Designing a minibinder for a Flavobacterium N-acetyltransferase

The target is an N-acetyltransferase from Flavobacterium.

Target sequence: MFQFMFDNKERFKLFFPQTLELNSTLEKTVAYIAIKNKEIEEKSNFTFAIRNKIHNEIVGLIIIKKIDWVSCQGELAYCIGLEEQGRGLTSFAVKKMTQFAFEKLKLKTLHIIAHKTNLGSVKVAENNEFIWQKTLLREFTPTNQAPLDMELYELRK

Starting binder sequence: MKKRFWIDPSPSIEKASPEVRKLWEKLEKAIDKFAEENDLPDRRIVIGLYGINDEEIEEDIEEGFRELEELKKKR

Computed backbone of the complex, before any changes:
Amino acid sequence: MFQFMFDNKERFKLFFPQTLELNSTLEKTVAYIAIKNKEIEEKSNFTFAIRNKIHNEIVGLIIIKKIDWVSCQGELAYCIGLEEQGRGLTSFAVKKMTQFAFEKLKLKTLHIIAHKTNLGSVKVAENNEFIWQKTLLREFTPTNQAPLDMELYELRK
Amino acid sequence: MKKRFWIDPSPSIEKASPEVRKLWEKLEKAIDKFAEENDLPDRRIVIGLYGINDEEIEEDIEEGFRELEELKKKR
């Protein structure tokens, strides 16, 4: 986990700044893993590694967050390491995660929120049959930057 | 050697009982054999190991076997 975040620091800086900070040292990564696993046990948030068997290495993260158990909705987020970027792995991982969300968690709706210029994330959403809904005005403010409009994609069970 | 991928709450399978780990090894071998025999891209087969205990992990492994059988039927 720590090495994965370190190796991808610049690529994740814009949209995953908190995840980067929570993994900025090995000690923080150990605490991060413990917290995320407790969140799974409590069913408040679900943070999973995408792992390569050959070296038992982490090559990405896939997350279900902002779960509303009354409306049965959640937000899906993902990031992939440079070596696996553009190779279709993220689309297959998102497919598995949507099955988990609908079949195991009994969610009814998933959202993906992506910037329009993040063509990889948009393609992953479209490949998984998520449908564009609207532009969320000033939805995300990167550190020391103006707020960004974000695109909302939705998949219903 | 083709790459194999899974999604897990790290580390899930490493904490499983020896019996559950043996079942996982059987699934891995079956997937490896199928992928090699059919020259499949390594990224098309992703296994979800979402469970945090033996019962849940075993259920995930059984789902993996069912998904493999469905892939065999599409050929």
């Amino acid at each position: 986990m720590f090495q994965f975040m370190f190796d991808n620091k610049e690529r994740f800086k814009l949209f995953f700044p908190q995840t980067l900070e929570l993994n900025s040292t090995l000690e923080k990564t150990v605490a991060y893993i413990a917290i995320k696993n407790k969140e799974i046990e409590e069913k408040s948030n679900f943070t999973f590694a995408i792992r390569n068997k050959i070296h038992n290495e982490i090559v990405g993260l896939i997350i279900i967050k902002k779960i509303d158990w009354v409306s049965c909705q959640g937000e899906l987020a993902y990031c992939i390491g440079l070596e696996e970027q553009g190779r279709g792995l993220t689309s297959f991982a998102v497919k598995k995660m949507t099955q988990f969300a609908f079949e195991k968690l009994k969610l009814k709706t998933l959202h993906i929120i992506a910037h329009k210029t993040n063509l990889g994330s948009v393609k992953v959403a479209e490949n998984n049959e998520f449908i564009w809904q609207k532009t969320l005005l000033r939805e995300f403010t990167p550190t020391n930057q103006a707020p960004l409009d974000m695109e909302l994609y939705e998949l219903r069970k | 050697m083709k790459k194999r991928f899974w999604i897990d709450p790290s580390p899930s399978i490493e904490k499983a009982s020896p019996e559950v780990r043996k079942l996982w090894e059987k699934l891995e071998k079956a997937i490896d054999k199928f992928a090699e025999e059919n020259d499949l891209p390594d990224r098309r087969i992703v296994i979800g190991l979402y469970g945090i205990n033996d019962e849940e992990i075993e259920e995930d492994i059984e789902e993996g076997f069912r998904e493999l059988e469905e892939l065999k039927k599409k050929r």

Every structure and outcome here is a computed prediction, and no binding has been measured.

1. Q: Is predicted binding lower or higher after the binder replacements D8G+R43N? A: Higher, so this design becomes the reference, the best so far, on which further replacements are made. G8 keeps the backbone hydrogen bond to target A49 but gives up the salt bridge to target R51, which binder E14 takes over. Binder I7 trades target F48 and A93 for I50. R43 paired with target E84 but also lay near the positive R87, while N43 has no steady contact. A better-seated strand or less repulsion could explain the gain.

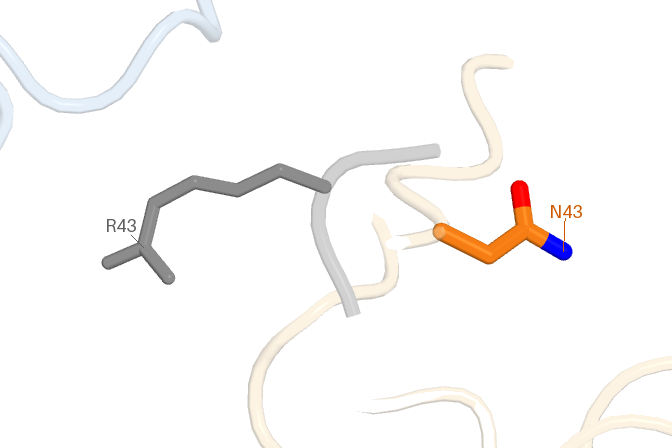
R43N, with the old binder laid onto the new pose, the old side chain gray and the new one orange; target residues, blue in close-ups, are too distant to be drawn here. Here and below, any dashes link polar atoms that lie close in one sampled model; the text counts only contacts that most of the models share.

2. Q: Is the predicted effect of F5D+G8F+R44D on affinity enhancing, neutral or detrimental? A: Strongly detrimental. Binder F5 lay against target N52, V59, E84 and L89, whereas D5 offers only a salt bridge to R87. F8 loses the backbone bond to target A49, D44 only grazes target F92, and binder I7 leaves target I50 and I62. Both nonpolar contact and strand pairing suffer, and the blame cannot be divided.

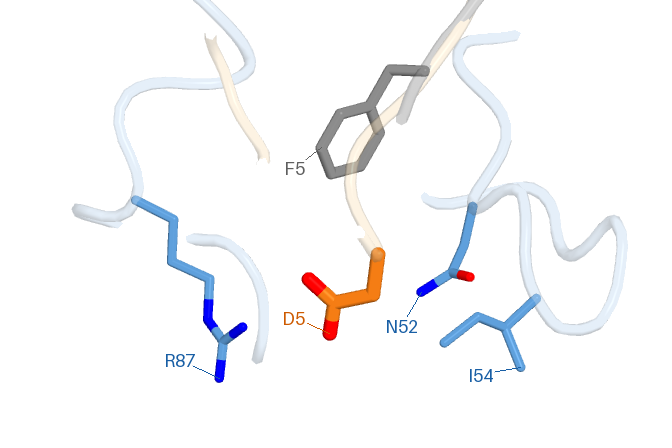
F5D near target N52, I54 and R87, with the old binder laid onto the new pose.

3. Q: Is the target predicted to be bound less tightly after S10N+D42P? A: No, about equally tightly, and the reference stays. In the binder's loops, N10 makes the same backbone hydrogen bond to target N37 as serine, and position 42 has no lasting target contact either way. Binder K3 adds a contact with target I54, to no evident benefit.

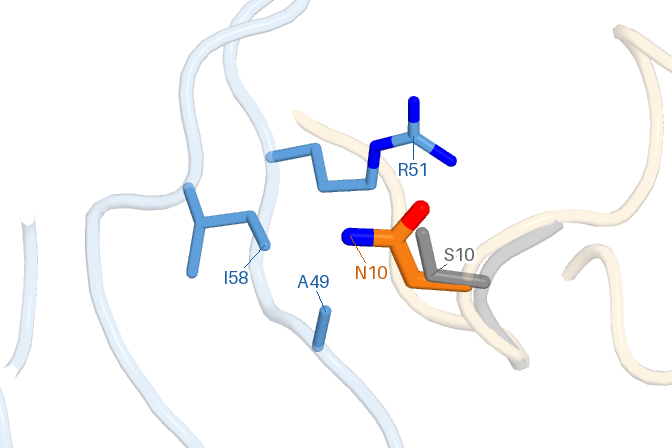
S10N beside target A49, R51 and I58.

4. Q: Going by the prediction, would you keep F5L+I7S+P9L or drop it? A: Drop it; modelled binding suffers. L5 merely brushes target N52. Binder I7 nestled among target I50, I62, K96 and M97, while the small, polar S7 hydrogen-bonds to the backbone of R51 instead. The pose shifts, with L9 reaching target I50 and I62 where P9 met F48. That substitute contact apparently cannot repay the losses at positions 5 and 7.

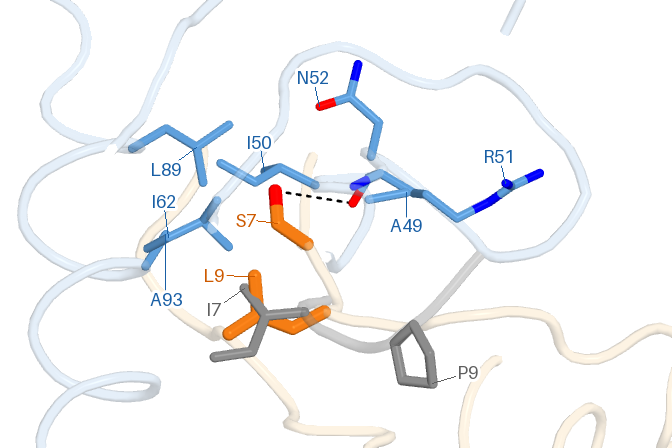
I7S+P9L near target I50, R51 and I62, with the old binder laid onto the new pose.

5. Q: What is the expected binding outcome of W6I+G8V relative to the reference? A: Likely much impaired. Both strand positions keep their backbone bonds, to target R51 and A49. However, I6 lacks the tryptophan's side-chain contacts with target R51 and K53, and although V8 touches R51, binder I7 again leaves target I50 and I62. That loss also accompanied F8, suggesting that bulk at position 8 unseats its neighbor.

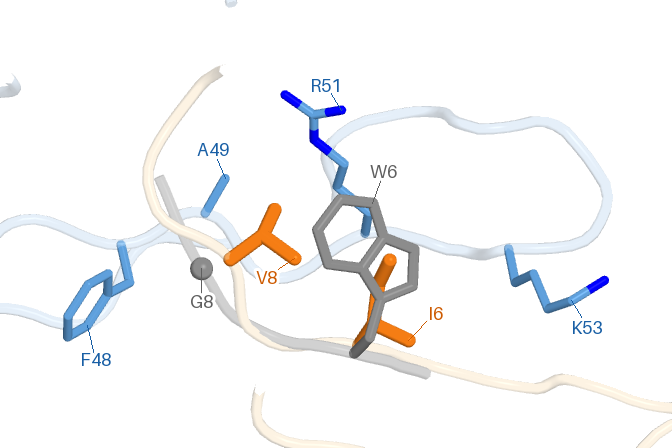
W6I+G8V beside target F48, A49, R51 and K53.

6. Q: Is any binding penalty predicted from R4G+Y50N? A: Yes, a large one, and the binder no longer has a reliably predicted position. In the reference, binder R4 rests against target K53, while binder Y50 meets target F48 and F100 and hydrogen-bonds to the backbone of K96. Asparagine probably cannot stand in for a ring in that aromatic patch, though glycine may also loosen the approach to the strand.

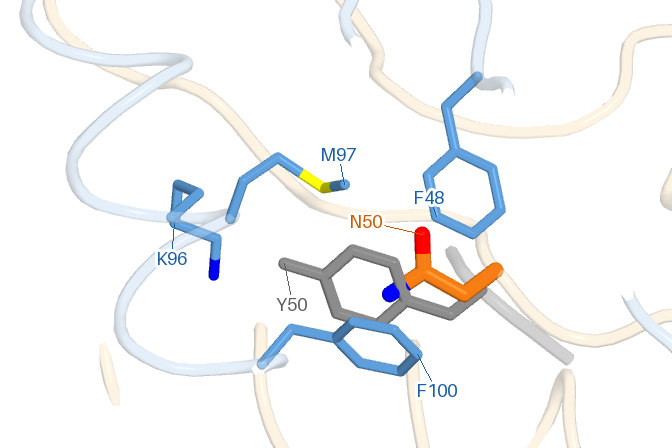
Y50N with target F48, K96, M97 and F100.

7. Q: Is modelled binding lower or higher after R4N+I7V? A: Neither; it is essentially the same, and the reference stands. N4 forms a backbone hydrogen bond with target K53 in place of the arginine's contact. V7 retains only target I50 among the isoleucine's partners, but it is still branched and nonpolar, which may suffice. Arginine appears dispensable at position 4, which casts more suspicion on Y50N in design 6.

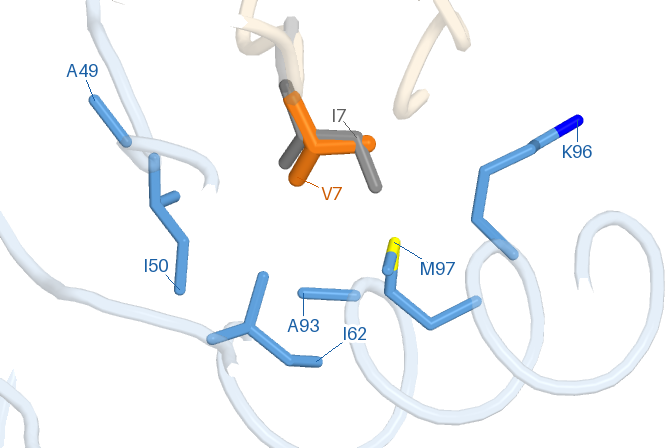
I7V among target I50, I62, K96 and M97.

8. Q: How would you classify the computed effect of S10N+E28V+R44V on affinity? A: Enhancing, and this becomes the reference. N10 keeps its bond to target N37 and adds one to R51. In the binder's first helix, V28 lacks the glutamate's contact with target K53. V44 stays against target F92, shedding both a hydrogen bond to the R87 backbone and a positive charge near that arginine, while binder V46 gains target A93. Relief of repulsion is plausible, especially as S10N brought no gain in design 3, but no replacement is isolated.

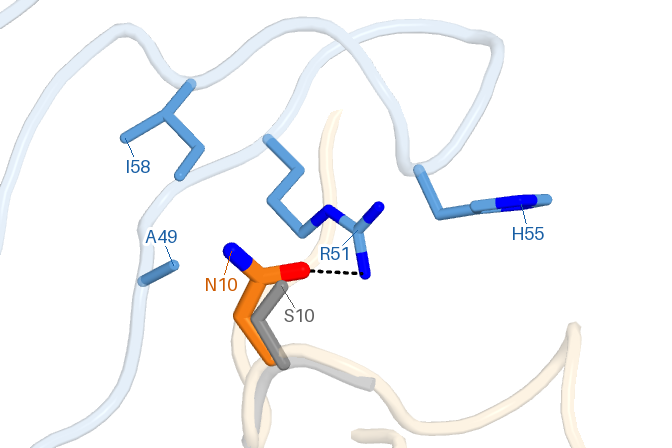
S10N with target A49, R51, H55 and I58.

9. Q: Is the target expected to be held less tightly after E19K+E25D? A: No, about as tightly, so neither is carried forward. Both lie in the binder's first helix. Position 19 stays clear of the target, while D25 gains a salt bridge to target K53. Exposed charge pairs compete with water, which may be why this one adds no net benefit.

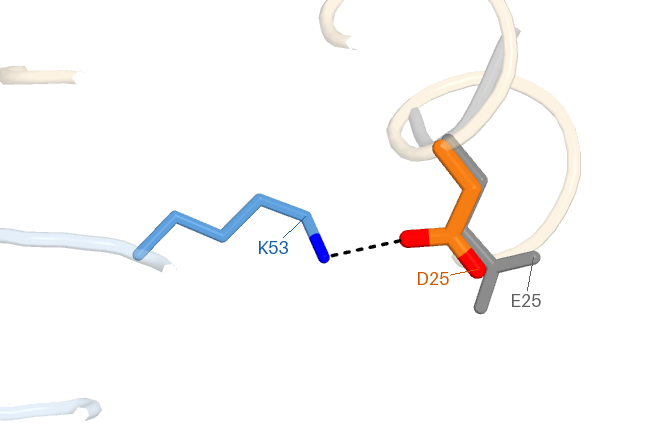
E25D and target K53.

10. Q: On predicted binding, is E25D+K33E+D42P one to keep or drop? A: Drop it; expected binding weakens. D25 again pairs with target K53, and binder positions 33 and 42 make no steady target contact before or after. The contacts do not explain the decline. E25D and D42P each appeared in a neutral design, so K33E or the combination is suspect.

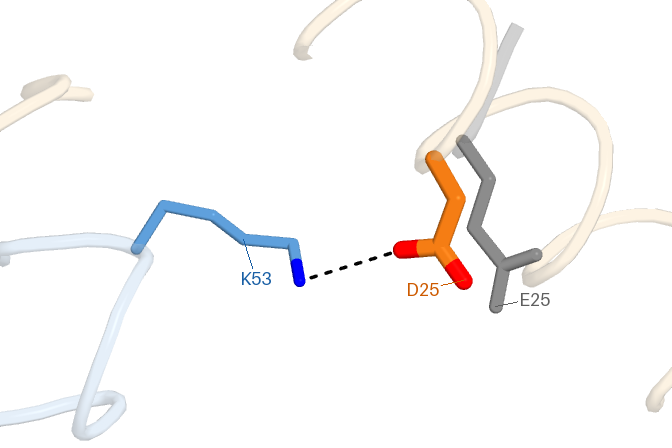
E25D next to target K53.

11. Q: How is G8L+N10T+E14D expected to bind compared with the reference? A: Likely far more weakly. L8 loses the backbone bond to target A49, T10 loses the bonds to target N37 and R51, and the shorter D14 no longer pairs with R51. Binder I7 comes away from target I50, I62 and M97, again suggesting crowding at position 8. A new salt bridge from binder D32 to target K53 does not compensate.

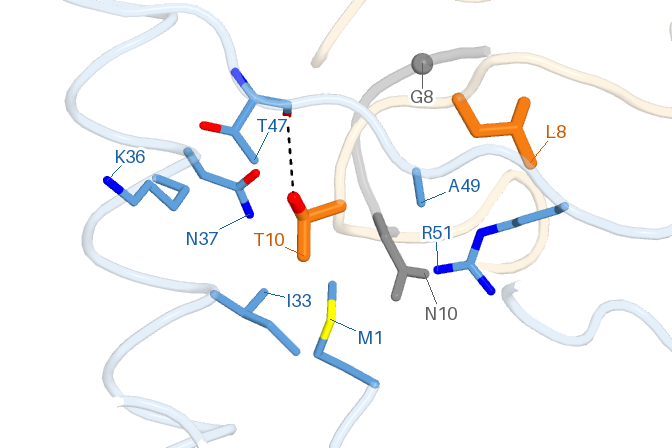
G8L+N10T near target N37, T47, A49 and R51.

12. Q: Does the prediction show a binding penalty from E14S+N43H? A: Yes, a penalty. In the current reference, binder N43 hydrogen-bonds to the backbone of target R87 and touches L89. H43 preserves this and spreads across R87, G88 and F92. S14, however, cannot form the salt bridge to target R51, and binder P9 loses target I40. The missing charge pair may outweigh the histidine's wider contact.

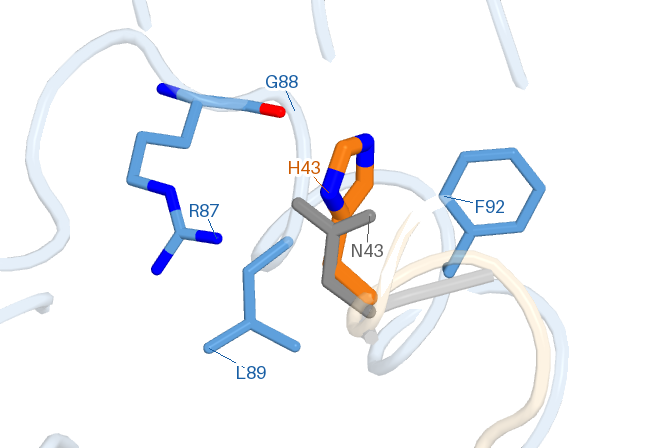
N43H against target R87, G88, L89 and F92.

13. Q: Is computed binding lower or higher after V44E+I52G? A: Lower. E44 still lies against target F92, but puts a charge beside that nonpolar ring, and binder V46 loses target A93. G52 has no side chain to maintain the isoleucine's contact with target E41. Either loop replacement could be responsible.

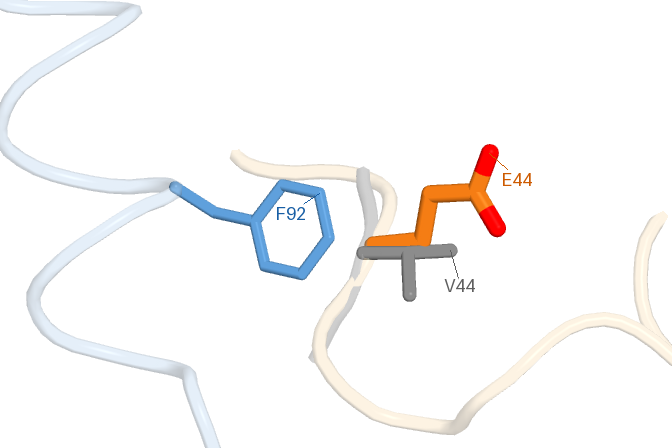
V44E beside target F92.

14. Q: Is W6F+L40I predicted to be enhancing, neutral or detrimental for affinity? A: Enhancing, and it becomes the reference. F6 retains the backbone bond to target R51 and still lies against R51 and K53, giving up only N52. An aromatic ring suits the long stems of these basic side chains. Binder position 40 has no steady target contact with either residue. The contacts leave the gain unexplained.

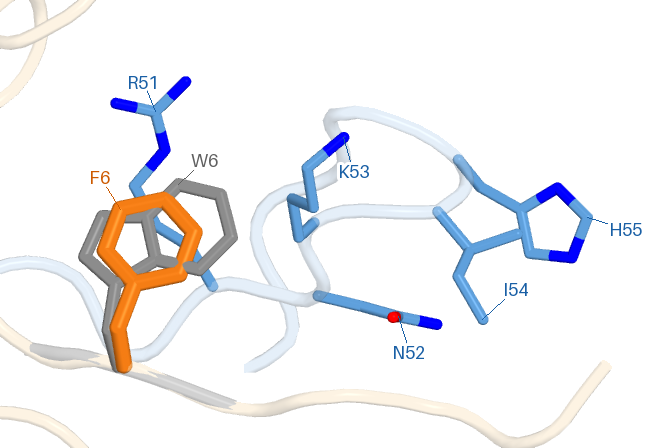
W6F alongside target R51, N52 and K53.

15. Q: Will the target be bound less tightly in the model after E14L+I52F? A: Yes, far less tightly, with no dependable placement of the binder. Leucine cannot reproduce binder E14's salt bridge to target R51, and phenylalanine may be too bulky where binder I52 meets target E41. Without a trustworthy structure, both explanations are tentative.

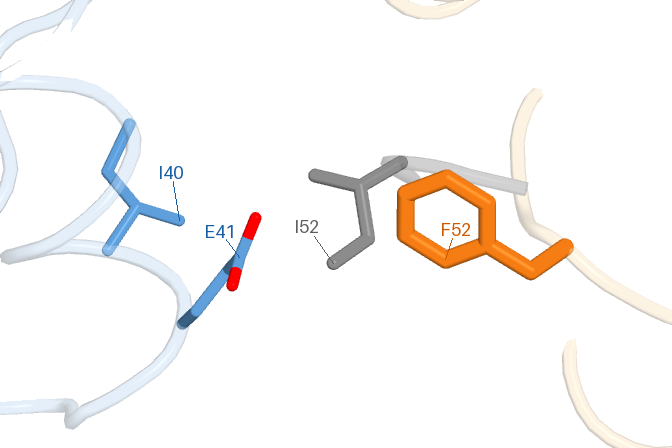
I52F near target I40 and E41, with the variant laid onto the earlier design's pose.

16. Q: Would the prediction have you keep or drop F5M+V28Y? A: Drop it; modelled binding declines. M5 touches target L89 and A93 but gives up the phenylalanine's contacts with N52, V59 and E84. Binder V28 touches target K53 in this reference, and Y28 does likewise. The lost ring at position 5 is the likelier cause, though it is not tested alone.

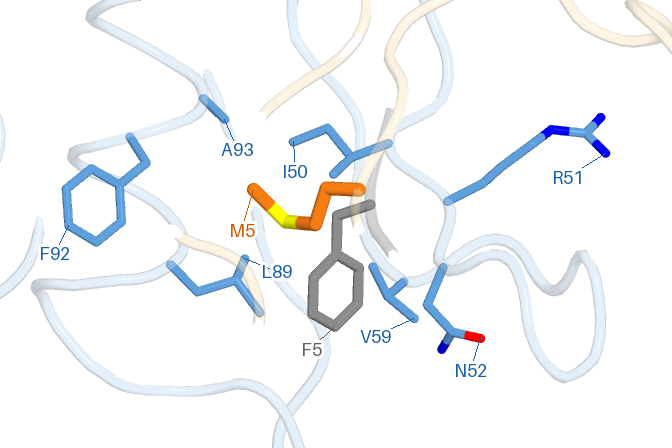
F5M among target N52, V59, L89 and A93.

The best overall is design 14, which carries W6F+D8G+S10N+E28V+L40I+R43N+R44V. It has a confidently modelled interface and is predicted to bind far better than the starting binder.

Final binder sequence: MKKRFFIGPNPSIEKASPEVRKLWEKLVKAIDKFAEENDIPDNVIVIGLYGINDEEIEEDIEEGFRELEELKKKR

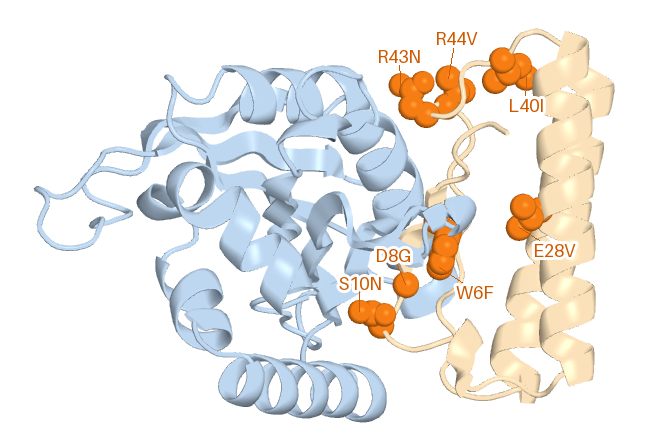
The whole final complex, with the target pale blue, the binder pale orange and side chains that differ from the start as orange spheres.

What do the predictions favor for this target? At the center is a binder strand paired through its backbone with target A49 and R51. They favor phenylalanine at binder position 5 against target V59 and L89, an aromatic ring at 6 over target R51 and K53, isoleucine or valine at 7 against target I50, and glycine at 8. In the following loop, binder N10 and E14 give target R51 a hydrogen bond and a salt bridge.

Further along the binder, they favor uncharged residues near target R87: asparagine at 43, and valine at 44 joining V46 on target F92. Binder Y50 supplies a ring for target F48 and F100, and binder I52 a medium-sized side chain against target E41.

The changes to avoid are bulk at binder position 8, polar residues at 5, 7 or 50, acids at 44, and loss of the glutamate at 14 or the isoleucine at 52. Extra salt bridges to target K53 show no predicted benefit. Since every design combines replacements, these preferences are inferred from patterns rather than established residue by residue.